# Editing a minibinder against a Chloroflexota VOC family protein

The target is a VOC family protein from a Chloroflexota bacterium.

Target sequence: MPDTQPVPEGYATITPYLVVTDAPAYLDFLANAFDAVERMRMEMPDGEIGHAEVEIGDSVVMVSDATPPEFPPTIAQMHVYVEDVDSTFVVAVKAGATAVADPEDQPYGDRIARIVDPSGNRWSIATHIEDVDMDELARQMAEGEEG

Starting binder: MKKISISIILQPLKRFSKRLKDYPNGIGIVTLPKEIFESEEEIKEFVKAFKKAKKGANVELIIR

In silico complex, binder last:
């Protein structure tokens, strides 16, 4: 008769909680860059975000406004898989991110770009483009040129 | 994971309501898109639960 889930429906075991500068603008950034879909927003009377939650793909991300010095912005490093890293990278930069590394294919089958978002959090943005044979990868790395 | 449990949305309301005490004349706003609800009945159940959970806190609920 267990009807209470320790990990509630709609959440994974781990949920990122990003404390950010200018959370209303940051929520717009997530929507524009990653197609984040807002689940809720709790605004303080002055317009600051006390708590908000968005979905990016199958994951929930929590967001709130920083209140320094007690609660400074987080320094997070996020990794996100997307359908098309090339278009997501372009859109993220247009939405206010700073490009760190343009999209590039990696030998392990991901195409990866890197950005810093408007609040200073870092993101690697990836599209998995190939399931690489581990024996083939190991051979390529040992030889240095064969692909 | 596409649909959240509506009752879990009320969990952060307790913490949020506590913070509202720092704004004695202000109104907090909770906004939810109607797309997270499957039916009008689910909305009505949530509104009832929200009113109970917020108690006397000065907070408005917007579903749009």
């Amino acid at each position: 008769m267990p009807d209470t889930q320790p990990v509630p429906e709609g959440y994974a075991t781990i949920t990122p909680y990003l404390v950010v500068t200018d959370a209303p603008a940051y929520l717009d950034f997530l929507a524009n860059a990653f197609d984040a879909v807002e689940r809720m927003r709790m605004e303080m009377p002055d317009g600051e975000i006390g708590h908000a939650e968005v979905e990016i793909g199958d994951s929930v991300v929590m967001v709130s406004d920083a209140t320094p010095p007690e609660f400074p912005p987080t320094i997070a490093q996020m990794h996100v898989y997307v359908e098309d890293v090339d278009s997501t990278f372009v859109v993220a930069v247009k939405a206010g991110a700073t490009a760190v590394a343009d999209p590039e294919d990696q030998p392990y089958g991901d195409r990866i770009a890197r950005i810093v978002d408007p609040s200073g959090n870092r993101w690697s943005i990836a599209t998995h483009i190939e399931d690489v044979d581990m024996d083939e990868l190991a051979r390529q790395m040992a030889e240095g040129e064969e692909g | 994971m596409k649909k959240i449990s509506i009752s879990i949305i009320l969990q952060p309301l307790k913490r949020f309501s506590k913070r509202l005490k720092d704004y004695p004349n202000g109104i907090g706003i909770v906004t939810l898109p109607k797309e997270i609800f499957e039916s009008e009945e689910e909305i009505k159940e949530f509104v009832k639960a929200f009113k109970k959970a917020k108690k006397g806190a000065n907070v408005e609920l917007i579903i749009r």

Every structure and outcome here is a computed prediction, with no lab measurement behind it.

## Trial 1: L13F

Q: L13F is predicted to bind better than the starting design. Agree or disagree?

A: Disagree; predicted binding is worse. On the binder's first helix, L13 only grazes target M42, whereas F13 rests against it. But the pose shifts, and despite new contacts elsewhere, binder P12 loses target M40 and binder F16 loses target M42 and E43. Those losses may outweigh the gain.

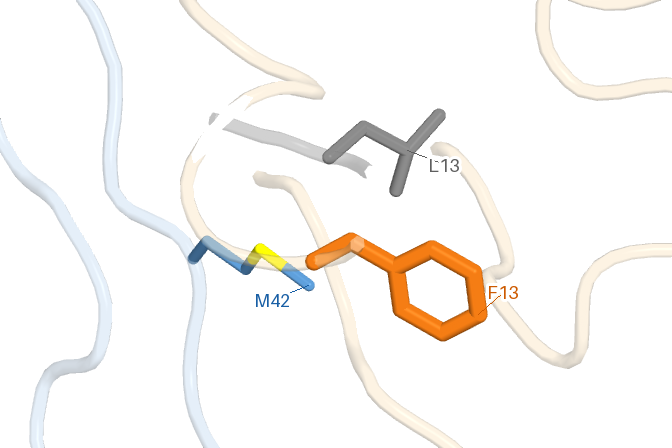
L13F beside target M42, with the old binder laid onto the new pose (old side chain gray, new orange, target residues blue). Dashes in these pictures mark polar contacts in a single prediction; the text follows the consensus of the predictions, so the two can differ.

## Trial 2: I27L and L32R

Q: Say we introduce I27L and L32R. What happens to predicted binding?

A: It decreases, and no reliable pose emerges. Binder loop residue I27 has little contact with the target, but L32, on the first strand, lies against target M40. Putting a charge at that greasy contact is a plausible cost, though neither edit is tested alone.

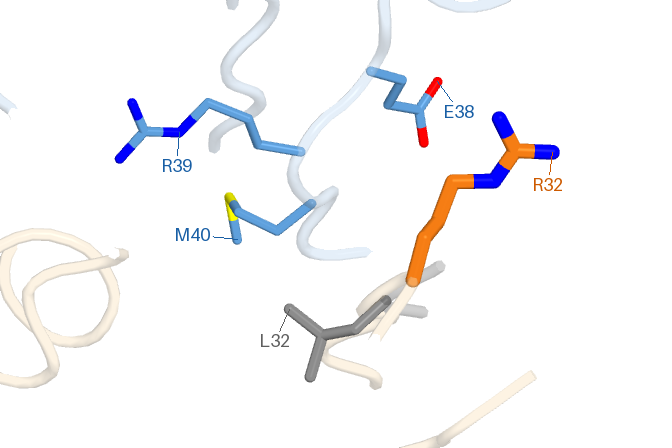
L32R with target E38, R39 and M40.

## Trial 3: K3T and G28R

Q: Which way do K3T and G28R shift predicted affinity?

A: Downward. Originally, binder loop residue K3 brushes target G10, and strand residue G28 brushes target E43 and P45. The variant's placement is uncertain, so contacts cannot explain the drop.

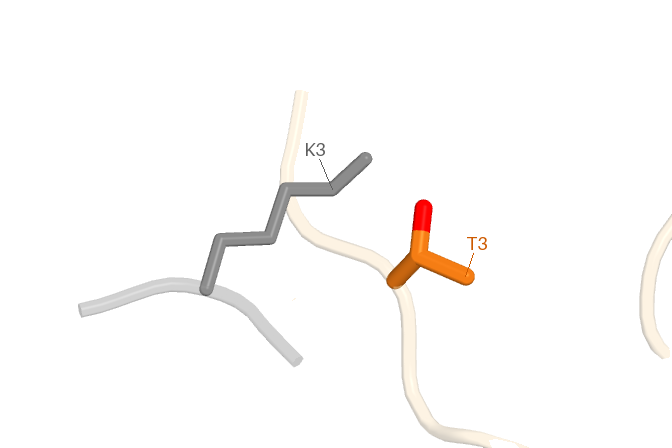
K3T laid onto the earlier pose, with no target residue close enough to draw.

## Trial 4: I8V and G28H

Q: Would I8V with G28H be expected to raise or lower binding?

A: Lower it, sharply. Binder I8, on the first helix, nestles against target P8 and Y11. Valine offers less surface, while histidine adds bulk at binder position 28. Without a dependable pose, either could be responsible.

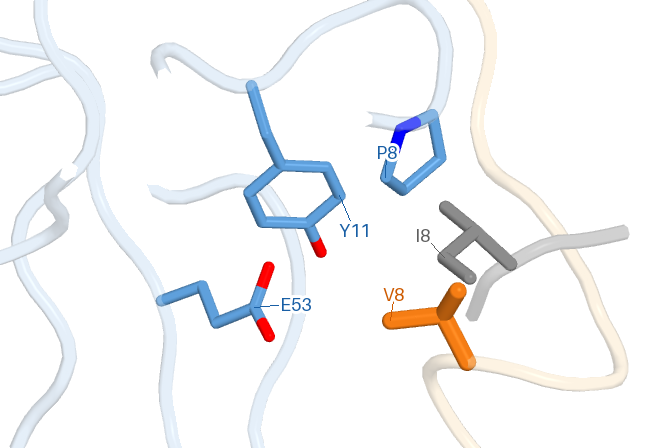
I8V laid onto the earlier pose, with target P8, Y11 and E53.

## Trial 5: L13W

Q: Suppose L13W enters the binder. What happens to modelled binding?

A: It weakens. Despite its size, W13 meets target M42 as lightly as leucine does. The pose shifts and binder K3 gains a salt bridge to target E9, but binder P12 and F16 lose the same contacts as in trial 1. In this background, a ring at position 13 seems to unsettle the helix's fit.

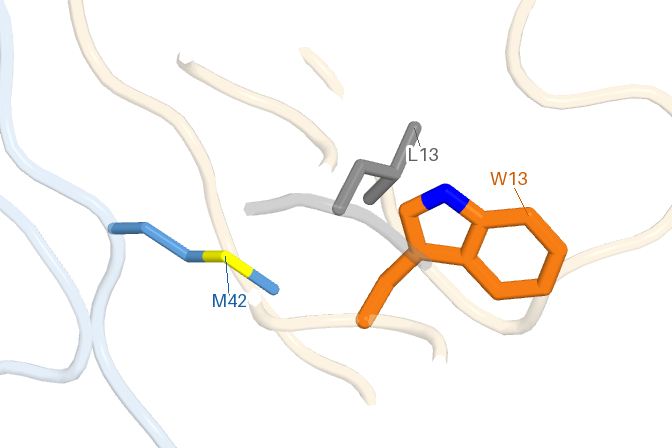
L13W beside target M42, with the old binder laid onto the new pose.

## Trial 6: G26W and G28H

Q: On the predictions, would you keep or drop G26W with G28H?

A: Drop it; predicted binding suffers and the pose is unresolved. Both binder glycines, one in a loop and one in the strand, skim target P45. Large rings may crowd that spot or restrict the backbone. The starting design remains the running best.

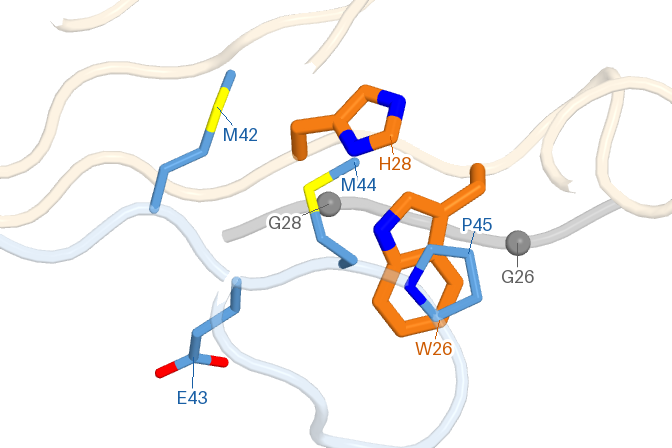
G26W and G28H with target M42, E43, M44 and P45.

## Trial 7: K3N and L32N

Q: K3N with L32N is predicted to beat the running best. Agree or disagree?

A: Disagree; predicted binding is far worse, with no trustworthy pose. As in trial 2, a polar side chain replaces the binder leucine covering target M40. That suggests a need for hydrophobic contact, although K3N may contribute too.

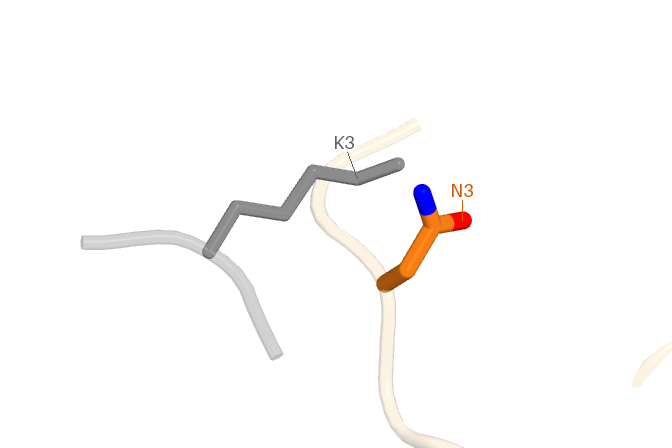
K3N laid onto the earlier pose, with no target residue close enough to draw.

## Trial 8: I8T

Q: Now we introduce I8T. What happens to predicted binding?

A: It increases greatly, and I8T is carried forward. Binder I8 leans on target P8 and Y11; T8 keeps Y11 and hydrogen-bonds to the backbone of target E9. Binder M1 also reaches target R39 and binder K2 engages target E55, while binder I9 and P12 lose target M40. A small side chain with a hydroxyl appears to suit the backbone of this target loop.

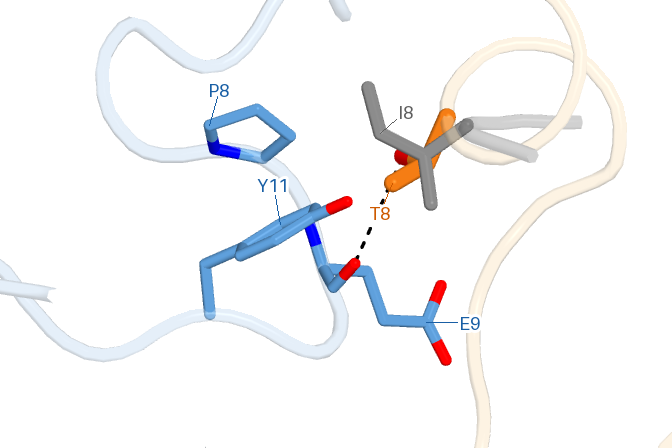
I8T with target P8, E9 and Y11.

## Trial 9: I4Q and I9V

Q: In which direction do I4Q and I9V move predicted affinity?

A: Downward. In the binder's opening loop, I4 contacts target G10 and R39, whereas Q4 hydrogen-bonds to target Y11 and R39. On the helix, V9 meets target M40 more fully than I9 does. Yet binder K2 loses its hydrogen bonds to target E55 and D58, which may cost more than the pair gains.

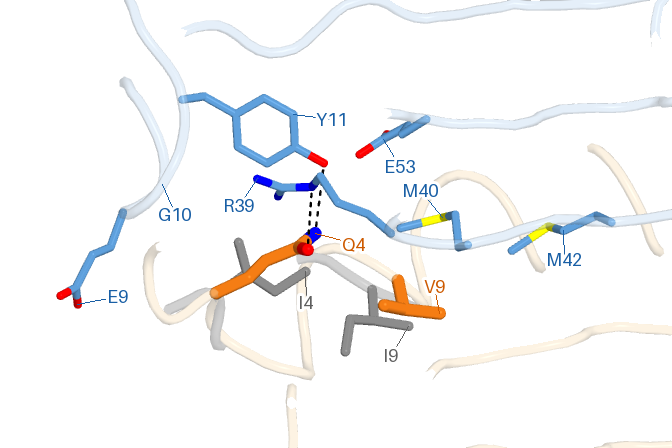
I4Q and I9V with target E9, G10, Y11, R39, M40, M42 and E53.

## Trial 10: R64E

Q: Relative to the running best, would R64E be expected to raise or lower binding?

A: Neither; predicted binding is about the same, and R64 stays. The binder's last residue makes no lasting target contact with either charge, which probably explains the indifference.

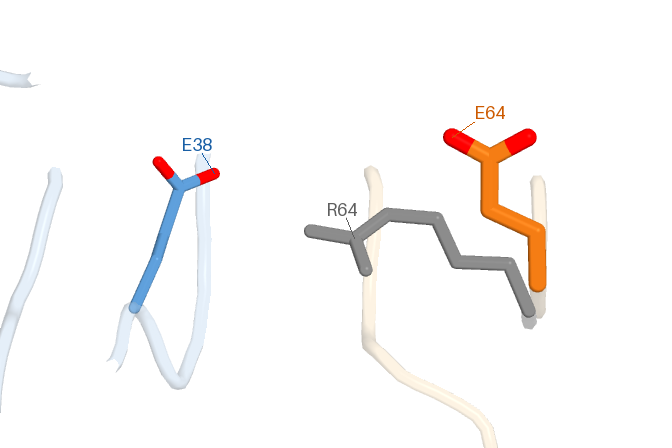
R64E with target E38.

## Trial 11: T8H and Y23W

Q: Suppose T8H and Y23W are introduced. How does modelled binding respond?

A: It weakens greatly. Binder H8 touches target P8 and Y11 but lacks threonine's hydrogen bond to target E9. In a binder loop, W23 retains tyrosine's contact with target M44 and P45 but lacks its hydrogen bond to target D46. Either loss could matter.

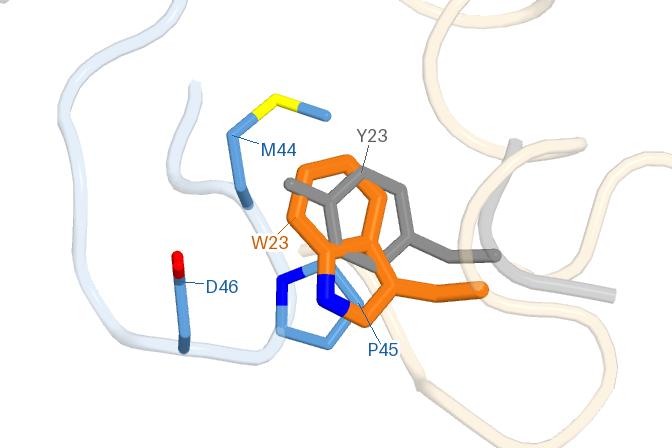
Y23W with target M44, P45 and D46.

## Trial 12: P12I

Q: Going by the predictions, would you keep or drop P12I?

A: Keep it; predicted binding improves, making this the running best. Binder P12 sits against target M42 and H51, and I12 extends that contact to target M40. A branched hydrophobic side chain plausibly covers the methionines better, and removing proline may also ease the helix.

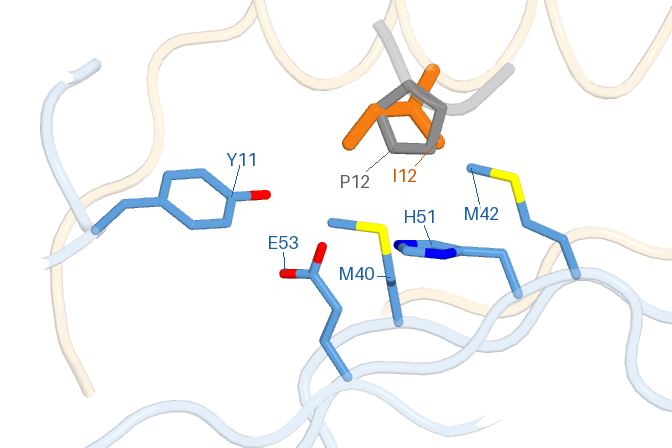
P12I with target Y11, M40, M42, H51 and E53.

## Trial 13: G26L

Q: G26L is predicted to bind better than the running best. Agree or disagree?

A: Disagree; predicted binding is worse. Binder L26 presses on target P45, which glycine only skims, but binder I4 loses target R39 and binder I29 loses its packing against target E43. The loop may need glycine's flexibility, which would also fit trial 6.

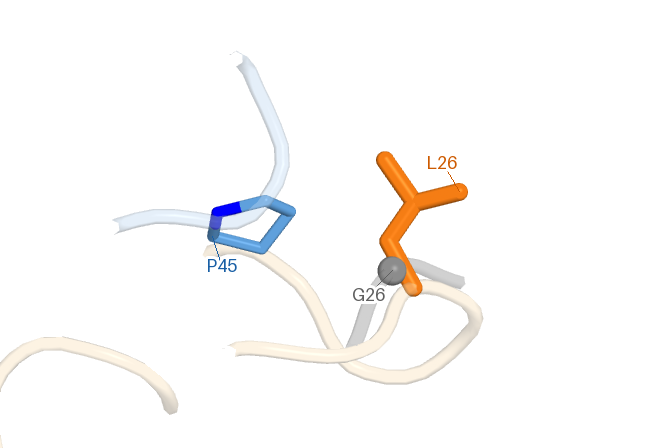
G26L with target P45.

## Trial 14: L13F and I27T

Q: Say we introduce L13F and I27T. What happens to predicted binding?

A: It increases, and both are carried forward. Binder F13 settles against target M42 where leucine only grazes it, and T27, like isoleucine, scarcely reaches target M44 and P45. Binder F16 gains target G50 and binder L20 gains target M44, while binder T8 loses target Y11. L13F alone fares worse in trial 1, so the difference could come from I27T, the earlier I8T and P12I, or their combination.

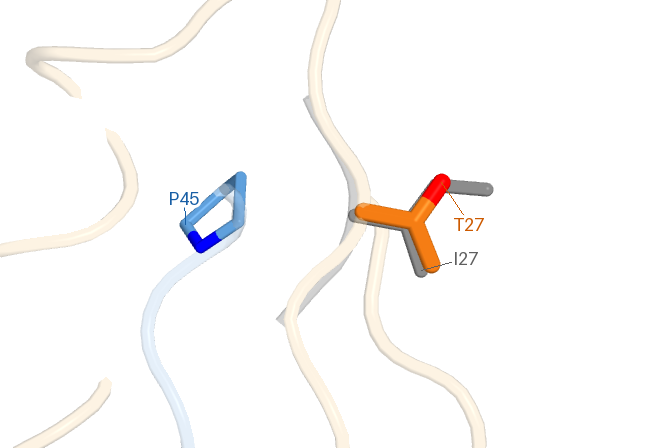
I27T with target P45.

## Trial 15: I12K and G28Q

Q: Which way do I12K and G28Q shift predicted affinity?

A: Steeply downward. Binder K12 forms a salt bridge with target E53 and touches target Y11 and M40, but gives up isoleucine's hold on target M42 and H51. Binder Q28, like glycine, makes only glancing contact. Binder F13 also loses target M42, and binder F16 loses target E43 and M44. The salt bridge seems poor compensation, though the two edits cannot be separated.

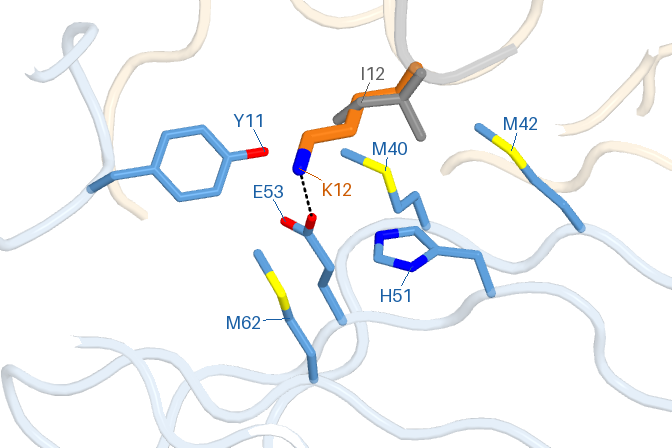
I12K with target Y11, M40, M42, H51, E53 and M62.

## Trial 16: I12V

Q: Would I12V be expected to raise or lower binding?

A: Neither; predicted binding is about equal, and I12 stays. Binder V12 contacts the same target M40, M42 and H51, suggesting that either branched hydrophobic side chain suffices.

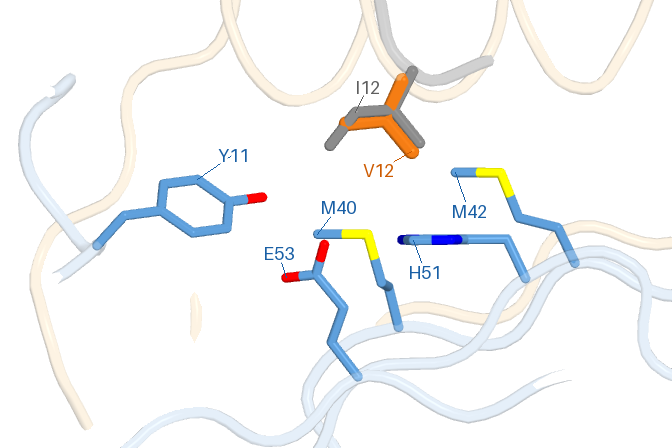
I12V with target Y11, M40, M42, H51 and E53.

## What the predictions favor

The overall best comes from trial 14 and carries I8T, P12I, L13F and I27T. It has a confidently modelled interface and is predicted to bind far better than the start.

Final binder: MKKISISTILQIFKRFSKRLKDYPNGTGIVTLPKEIFESEEEIKEFVKAFKKAKKGANVELIIR

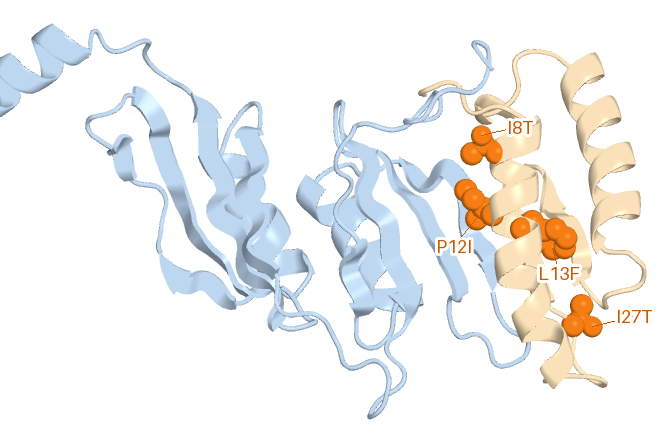
The final complex, with the target pale blue, the binder pale orange and the changed side chains as orange spheres.

The predictions favor hydrophobic cover for target M40, M42, M44 and P45. Binder position 12 suits isoleucine or valine, supported by F13, F16, L20, Y23, V30 and L32, although F13 appears to depend on its surroundings. Alongside, binder I29 and T31 pair backbone to backbone with target E43 and R41.

At the binder's N-terminus, the favored designs have K2 hydrogen-bonding to target E55 and D58. Threonine is the best residue tried at binder position 8, though it is not among the final model's main contacts.

The predictions discourage bulk at binder position 26. More tentatively, since these edits come only in pairs, they discourage replacing G28, putting lysine at 12 or making 32 polar. Above all, they disfavor new contacts that come at the expense of the methionine packing or K2's hydrogen bonds.